The target was small ribosomal subunit protein bS20 from Bacillota, with this sequence: MAKSKTPAKRARRAEANRLRNKAYKSKLKTAIKNYENAIIAEDLDTASNKLLQVTSLLDRSITKGILHKNNVARKKSALSKKLNSISQ

The starting binder was a nanobody, with this sequence: EVQLLESGGGEVQPGGSLRLSCAASGFTVGDNDMHWYRQAPGKQREWVSTIFSNGGIMYASSVKGRFTISRDNAKNTLYLQMSSLRAEDTAVYYCAKNKPYSDSPYFAYYWGQGTLVTVKP

The predicted pose of the binder on its target:
Amino acid sequence: MAKSKTPAKRARRAEANRLRNKAYKSKLKTAIKNYENAIIAEDLDTASNKLLQVTSLLDRSITKGILHKNNVARKKSALSKKLNSISQ
Amino acid sequence: EVQLLESGGGEVQPGGSLRLSCAASGFTVGDNDMHWYRQAPGKQREWVSTIFSNGGIMYASSVKGRFTISRDNAKNTLYLQMSSLRAEDTAVYYCAKNKPYSDSPYFAYYWGQGTLVTVKP
């Protein structure tokens, strides 16, 4: 029995994972943009709500293997500093 | 199993203070983003405050300057110190922790049972 099916199955799985990760990164980028728009508008309550959405996506990206824990921690710190700058 | 148990609610006069506690089990408070929400009778649950795992803190504009979120990682407990309380702060207060991935809205949380805060007129 040939083993050609196993390499092809792995290739299809890898491509599916790549597309899912790409879609997730696009969703994350959009959420950050929406947050930054709320910051520009100086809408504290909207910006806080959007930051909660962004931080949830960032945390989940770690378990999905998309971003590393340290990258997420730095990003969350930078984003929260933007909110603090308009809430003072 | 994740469990959150709020306490410290009660009846208080306007201008008074209360400290709410949330005893957590099944996870480490200091490794997670932790939240306080509240729900007044007949209203939707609203966000109050967040402490991120890295120590960053956010408050809703309606409570900033009056409420202080904190945690004690040794006791695995989240706190909300409330001061200058007003009638509009009357609500059931909930402790919350983010759930792992789900297909649901991004705000999928584990919730406690809540603790009632009543600010008398």

The site lay on the target's helices. It offered a hydrophobic patch at Leu51, Leu52 and Leu83, along with polar Thr55 and charged Asp59, Arg60 and Lys76. The nanobody, numbered sequentially here rather than by an antibody scheme, covered the leucines with framework Trp47 and with Thr50, Phe52 and Met58 of its second binding loop, CDR2. Its Asp33, in CDR1, paired with target Lys76, while CDR3 reached Leu52, Gln53 and Arg60.

Nothing was measured: every structure and every effect on binding came from a model. Each candidate was made from the best design so far, the working design, and compared with it.

The first candidate, Tyr106Asn in CDR3, left predicted binding about the same. The tyrosine had no stable partner on the target, and the asparagine only grazed Arg60. There was apparently little to lose by removing the ring, and the starting sequence remained the working design.

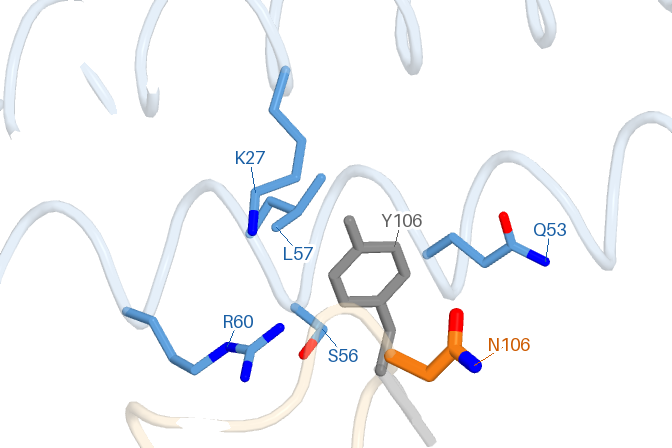
Tyr106Asn near target Gln53, Ser56 and Arg60, with the old side chain in gray, the new one in orange and target residues in blue. In every panel, a dashed line is a polar contact in that particular model; the text counts only contacts that most of the models share.

Phe52Glu, in CDR2, was predicted to diminish binding sharply. The phenylalanine had rested against target Leu51 and Thr55, whereas the glutamate variant could not be placed reliably on the target. A likely reason was the cost of taking a charge out of water and setting it against a leucine.

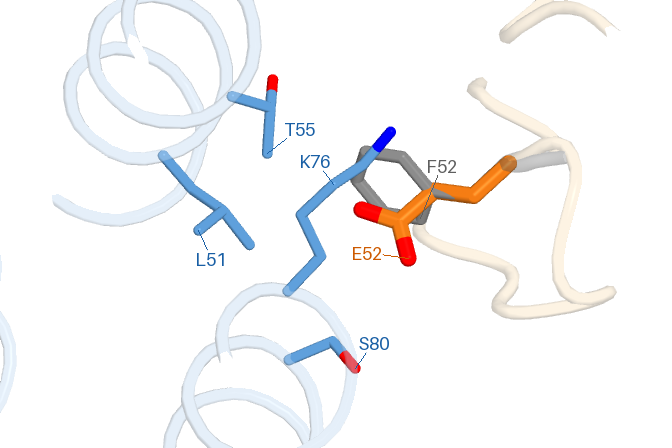
Phe52Glu overlaid on the earlier pose, with target Leu51, Thr55, Lys76 and Ser80.

With Phe107Gln, in CDR3, predicted binding was essentially unchanged. The ring had lain against target Asn49, Leu52 and Gln53. Glutamine kept none of these contacts, and the backbone hydrogen bond between binder Ser102 and target Arg60 also disappeared. The contacts did not explain why this cost so little, a reminder that a visible interaction need not be an essential one.

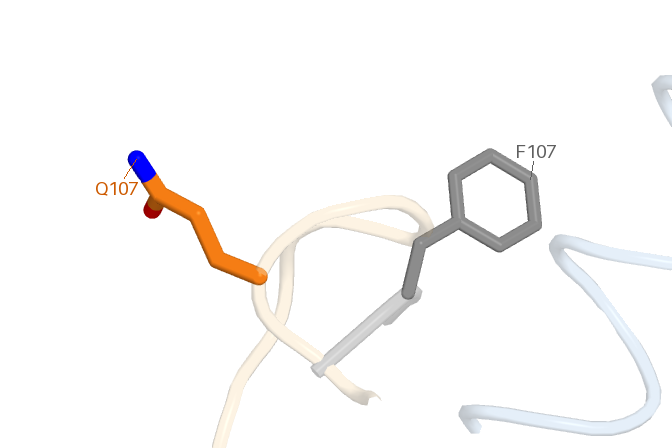
Phe107Gln, with the old binder superimposed on the new pose.

Asn98Gln, also in CDR3, was expected to hurt binding. The asparagine had only brushed target Ser56, yet with glutamine the model found no convincing arrangement of the complex. So light a contact could not account for the result, though the longer side chain may have disturbed the loop.

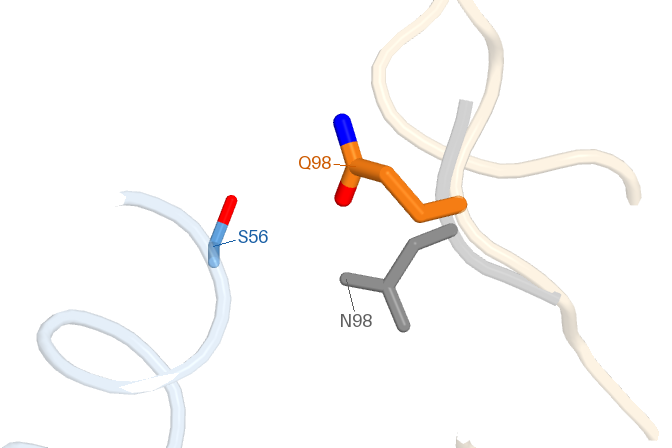
Asn98Gln overlaid on the earlier pose, beside target Ser56.

The calculation was indifferent to Asn54Tyr, in CDR2. A glancing contact with target Ser77 gave way to a hydrogen bond with Ser80. Exposed hydrogen bonds compete with water, which may be why this one brought no clear benefit. The mutation was not kept.

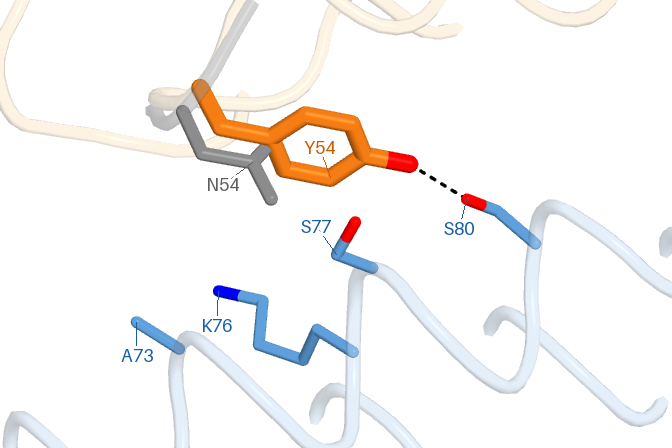
Asn54Tyr with target Ala73, Lys76, Ser77 and Ser80.

In CDR1, Asp33Tyr made predicted binding much weaker. The aspartate had formed a salt bridge with target Lys76, although it also sat near the like charge of Asp59. Tyrosine removed the charge altogether, and the binder's placement became uncertain. The lost salt bridge, the bulk of the ring, or both could have been responsible.

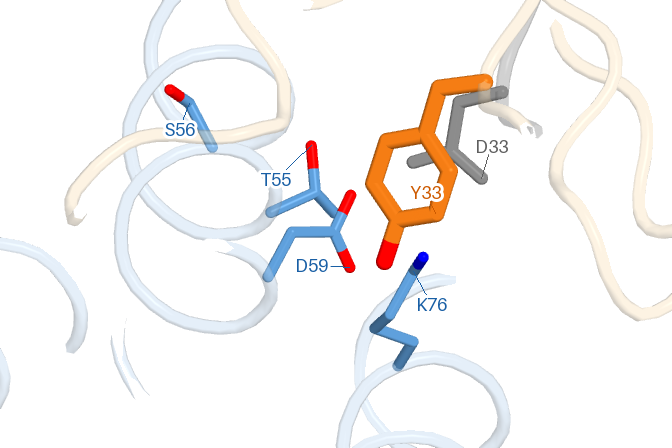
Asp33Tyr overlaid on the earlier pose, with target Thr55, Ser56, Asp59 and Lys76.

Thr50Phe, in CDR2, was strongly disfavored by the calculation. Threonine had fitted against target Leu52, and the variant yielded no dependable complex. Phenylalanine is ordinarily a good partner for leucine, so the trouble was probably a lack of room.

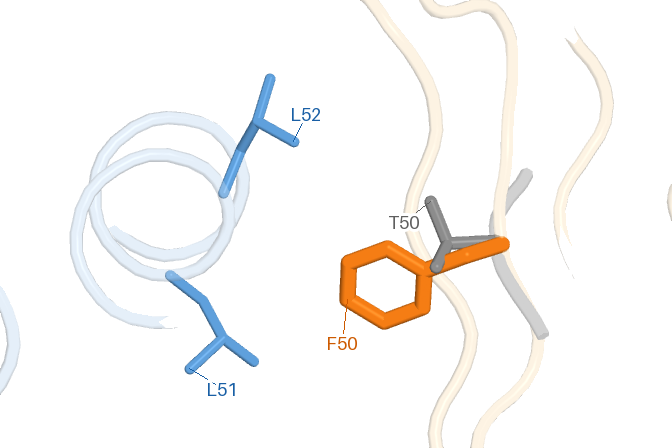
Thr50Phe beside target Leu51 and Leu52.

The next candidate, Phe52Tyr, was predicted to diminish binding greatly. It added just a hydroxyl to the ring that had met target Leu51 and Thr55, but the model could no longer settle on a binding mode. Together with the glutamate result, this suggested that the position tolerated a polar tip poorly.

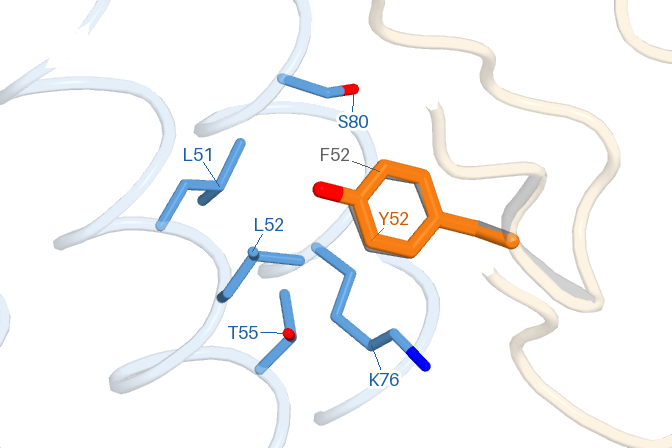
Phe52Tyr overlaid on the earlier pose, with target Leu51, Leu52, Thr55, Lys76 and Ser80.

Ser53Thr + Tyr101Arg + Phe107Arg was expected to hurt binding badly. In the working design, Ser53 of CDR2 had lightly touched target Lys76, Tyr101 of CDR3 had skimmed Arg60, and Phe107 had covered Asn49, Leu52 and Gln53. No trustworthy contacts could be read from the variant. Adding arginines near a target arginine and a leucine was plausibly unfavorable, but no single mutation could be blamed.

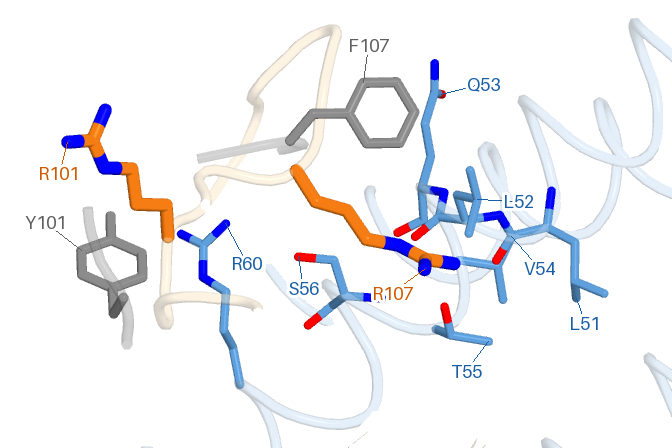
Phe107Arg and Tyr101Arg overlaid on the earlier pose, with target residues including Leu52, Gln53, Ser56 and Arg60.

Predicted binding was far weaker with His35Trp, in CDR1. Histidine had made only marginal contact with target Leu52, and tryptophan left the complex poorly defined. As at position 50, a larger side chain may have crowded the area around that leucine. The working design was still the starting sequence.

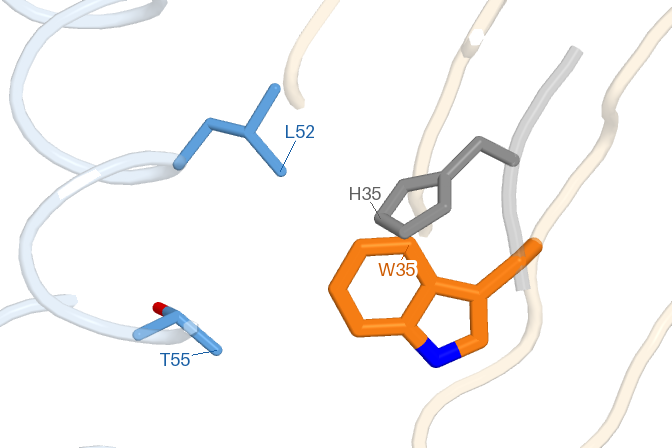
His35Trp beside target Leu52 and Thr55.

Gly56Phe, in CDR2, was predicted to boost binding substantially. Glycine, having no side chain, had made no lasting contact, while the new ring lay against target Ser80, Leu83 and Asn84. It appeared to fill unused space and extend the hydrophobic interface that binder Met58 already formed at Leu83. This candidate became the working design.

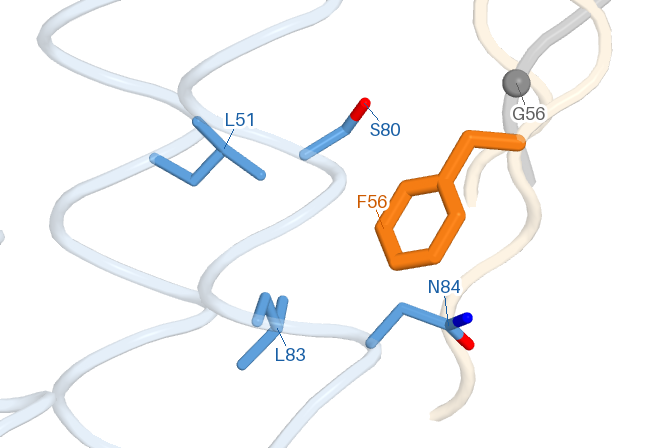
Gly56Phe with target Leu51, Ser80, Leu83 and Asn84.

On that background, Pro100Tyr in CDR3 was expected neither to help nor to hurt. Proline had leaned on target Thr63, and tyrosine leaned on Asp59 instead. It looked like an even trade, and the proline stayed.

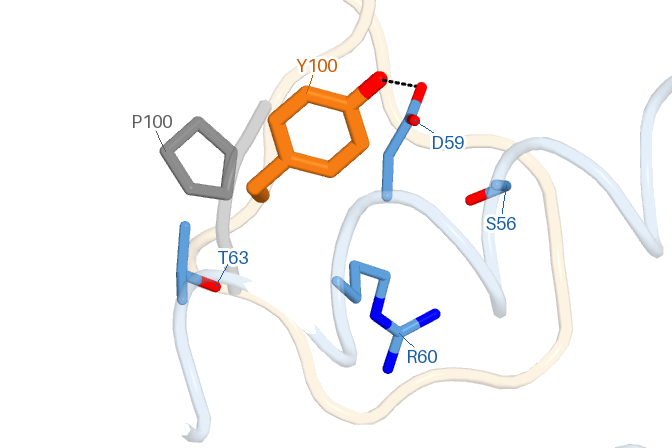
Pro100Tyr with target Ser56, Asp59, Arg60 and Thr63.

The calculation disfavored Ser102Thr + Asp103Gly + Ser104Ile, a run of neighbors in CDR3. Binder Ser104 had made a backbone hydrogen bond to target Arg60, Ser102 had grazed the same residue, and Asp103 had sat at the fringe of Arg60 and Lys64. Afterward, each position merely brushed Arg60. The lost bond, the removal of a negative charge near basic residues, and the flexibility of glycine could all have contributed.

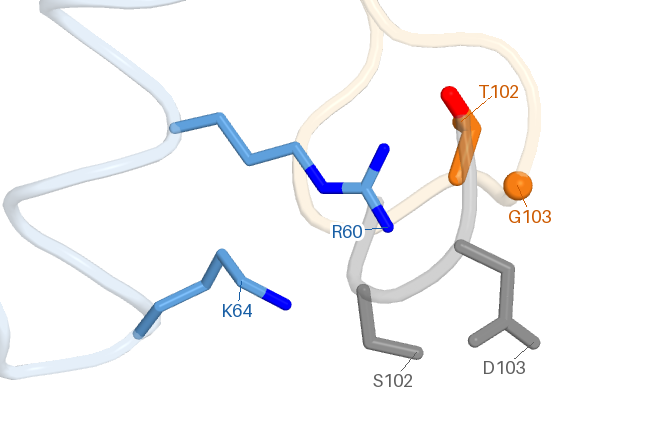
Asp103Gly and Ser102Thr near target Arg60 and Lys64.

With Phe107Pro, predicted binding was stronger. Proline retained the ring's contacts with target Leu52 and Gln53 and added Ser56, while neighboring binder Tyr106 gained a backbone hydrogen bond to Arg60. Glutamine had already suggested that the aromatic ring was dispensable here. Proline restricts the backbone, and may have held CDR3 in a shape that suited the helix. It joined Gly56Phe in the working design.

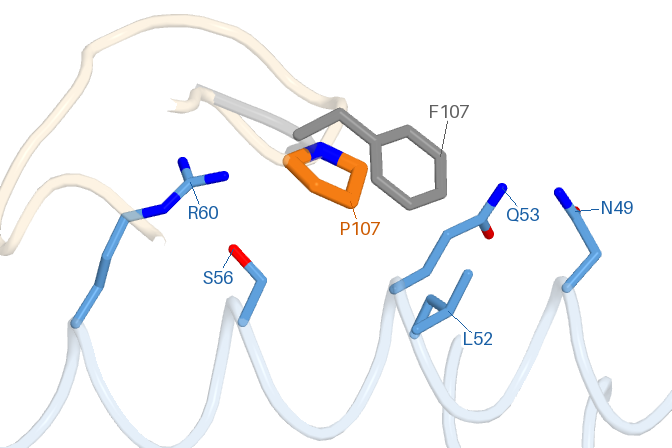
Phe107Pro with target Asn49, Leu52, Gln53, Ser56 and Arg60.

Met58Val + Tyr101Asp + Ser102Thr, spanning CDR2 and CDR3, was predicted to diminish binding. Methionine had stretched across target Ser48, Leu51, Leu52 and Leu83, but the shorter valine reached only Leu83. Aspartate gave up the tyrosine's contact with target Thr63, while threonine preserved the serine's packing and backbone hydrogen bond with Arg60. Binder Phe52 picked up a contact with Leu52, apparently too little compensation. Reduced coverage of the leucines was a reasonable explanation, though Met58Val was never tested alone.

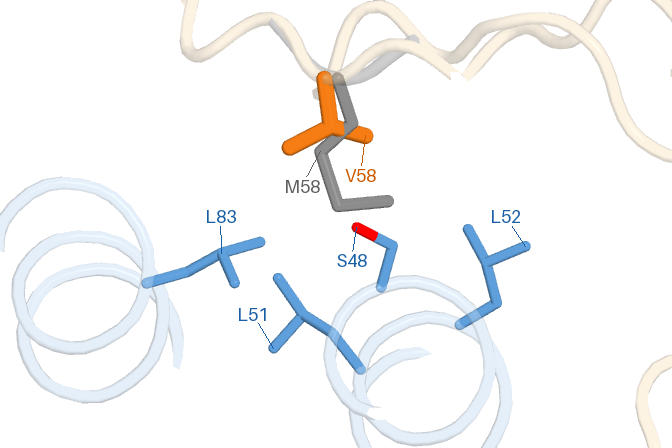
Met58Val with target Ser48, Leu51, Leu52 and Leu83.

Tyr106Glu made no appreciable difference to predicted binding. The backbone hydrogen bond from this position to target Arg60 faded to a light touch. Although glutamate and arginine carry opposite charges, no salt bridge appeared, and the tyrosine was retained.

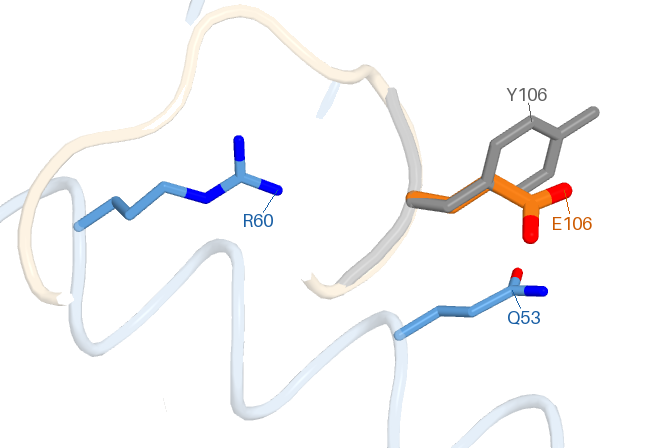
Tyr106Glu near target Gln53 and Arg60.

Asp33Glu + Phe52Met + Lys99Asn, with a mutation in each loop, was favored by the calculation. Glutamate at 33 lay against target Thr55 and hydrogen-bonded to it, giving up both the salt bridge to Lys76 and the close approach to Asp59. Methionine at 52 met target Lys76 and Ser80, where the ring had met Leu51 and Thr55. Unlike glutamate or tyrosine at that position, it kept the side chain nonpolar.

Asparagine at 99 only skirted target Arg60, as the lysine had. Beside it, however, binder Asn98 gained a hydrogen bond to Asp59, and Pro100 settled against Asp59 and Thr63. The benefit may have come from this shared rearrangement and could not be assigned to one mutation. All three entered the working design.

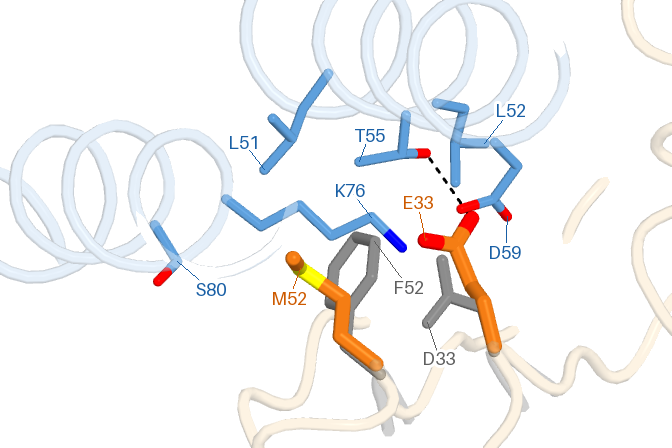
Phe52Met and Asp33Glu with target residues including Leu51, Thr55, Asp59, Lys76 and Ser80.

Tyr106Glu was then tried on this new background, and predicted binding held roughly level. This time the backbone hydrogen bond to target Arg60 survived, and binder Ser102 gained one to the same residue, without evident benefit. A bond made through the backbone need not depend on the side chain, which fitted the tolerance seen at 106. The mutation was not adopted.

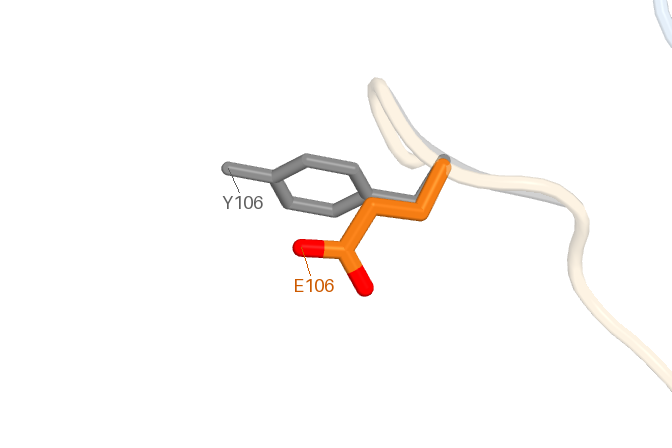
Close-up of the old and new side chains of Tyr106Glu.

The best design overall therefore carried Asp33Glu + Phe52Met + Gly56Phe + Lys99Asn + Phe107Pro. Its predicted binding was far stronger than that of the start, and its interface was modelled with confidence.

Its sequence was: EVQLLESGGGEVQPGGSLRLSCAASGFTVGDNEMHWYRQAPGKQREWVSTIMSNGFIMYASSVKGRFTISRDNAKNTLYLQMSSLRAEDTAVYYCAKNNPYSDSPYPAYYWGQGTLVTVKP

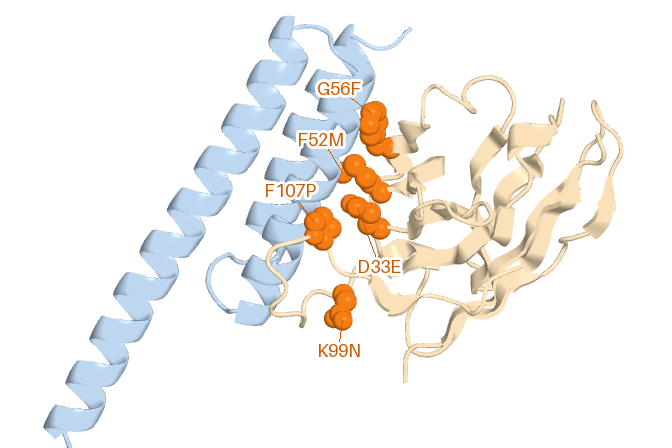
The whole final complex, with the target in pale blue, the binder in pale orange and the side chains that differ from the start as orange spheres.

What, then, did this target want from a binder? The predictions favored broad nonpolar coverage of its Leu51, Leu52 and Leu83, supplied by binder Trp47, a compact Thr50, a long Met58 and an aromatic ring at 56, the mutation with the largest predicted gain. Position 52 suited a nonpolar side chain, either phenylalanine or, alongside Glu33 and Asn99, methionine. Around that core, the favored design placed polar groups against polar partners: binder Glu33 with target Thr55, Asn54 with Ser80, Ser61 with Asp45, and Asn98 with Asp59. In CDR3, the predictions favored proline at 107, in a loop that made backbone hydrogen bonds to target Arg60 and rested on Thr63.

Binder positions 54, 100 and 106 tolerated the substitutions tried. The calculations argued against large rings at 33, 35 and 50, a charge or hydroxyl at 52, and a longer amide at 98. They also disfavored the combinations that shortened Met58, added arginines to CDR3 or rewrote positions 102 to 104. Added bulk was predicted to pay where it reached open surface beside target Leu83, while the apparently snug fit of positions 35 and 50 near Leu52 was better left alone.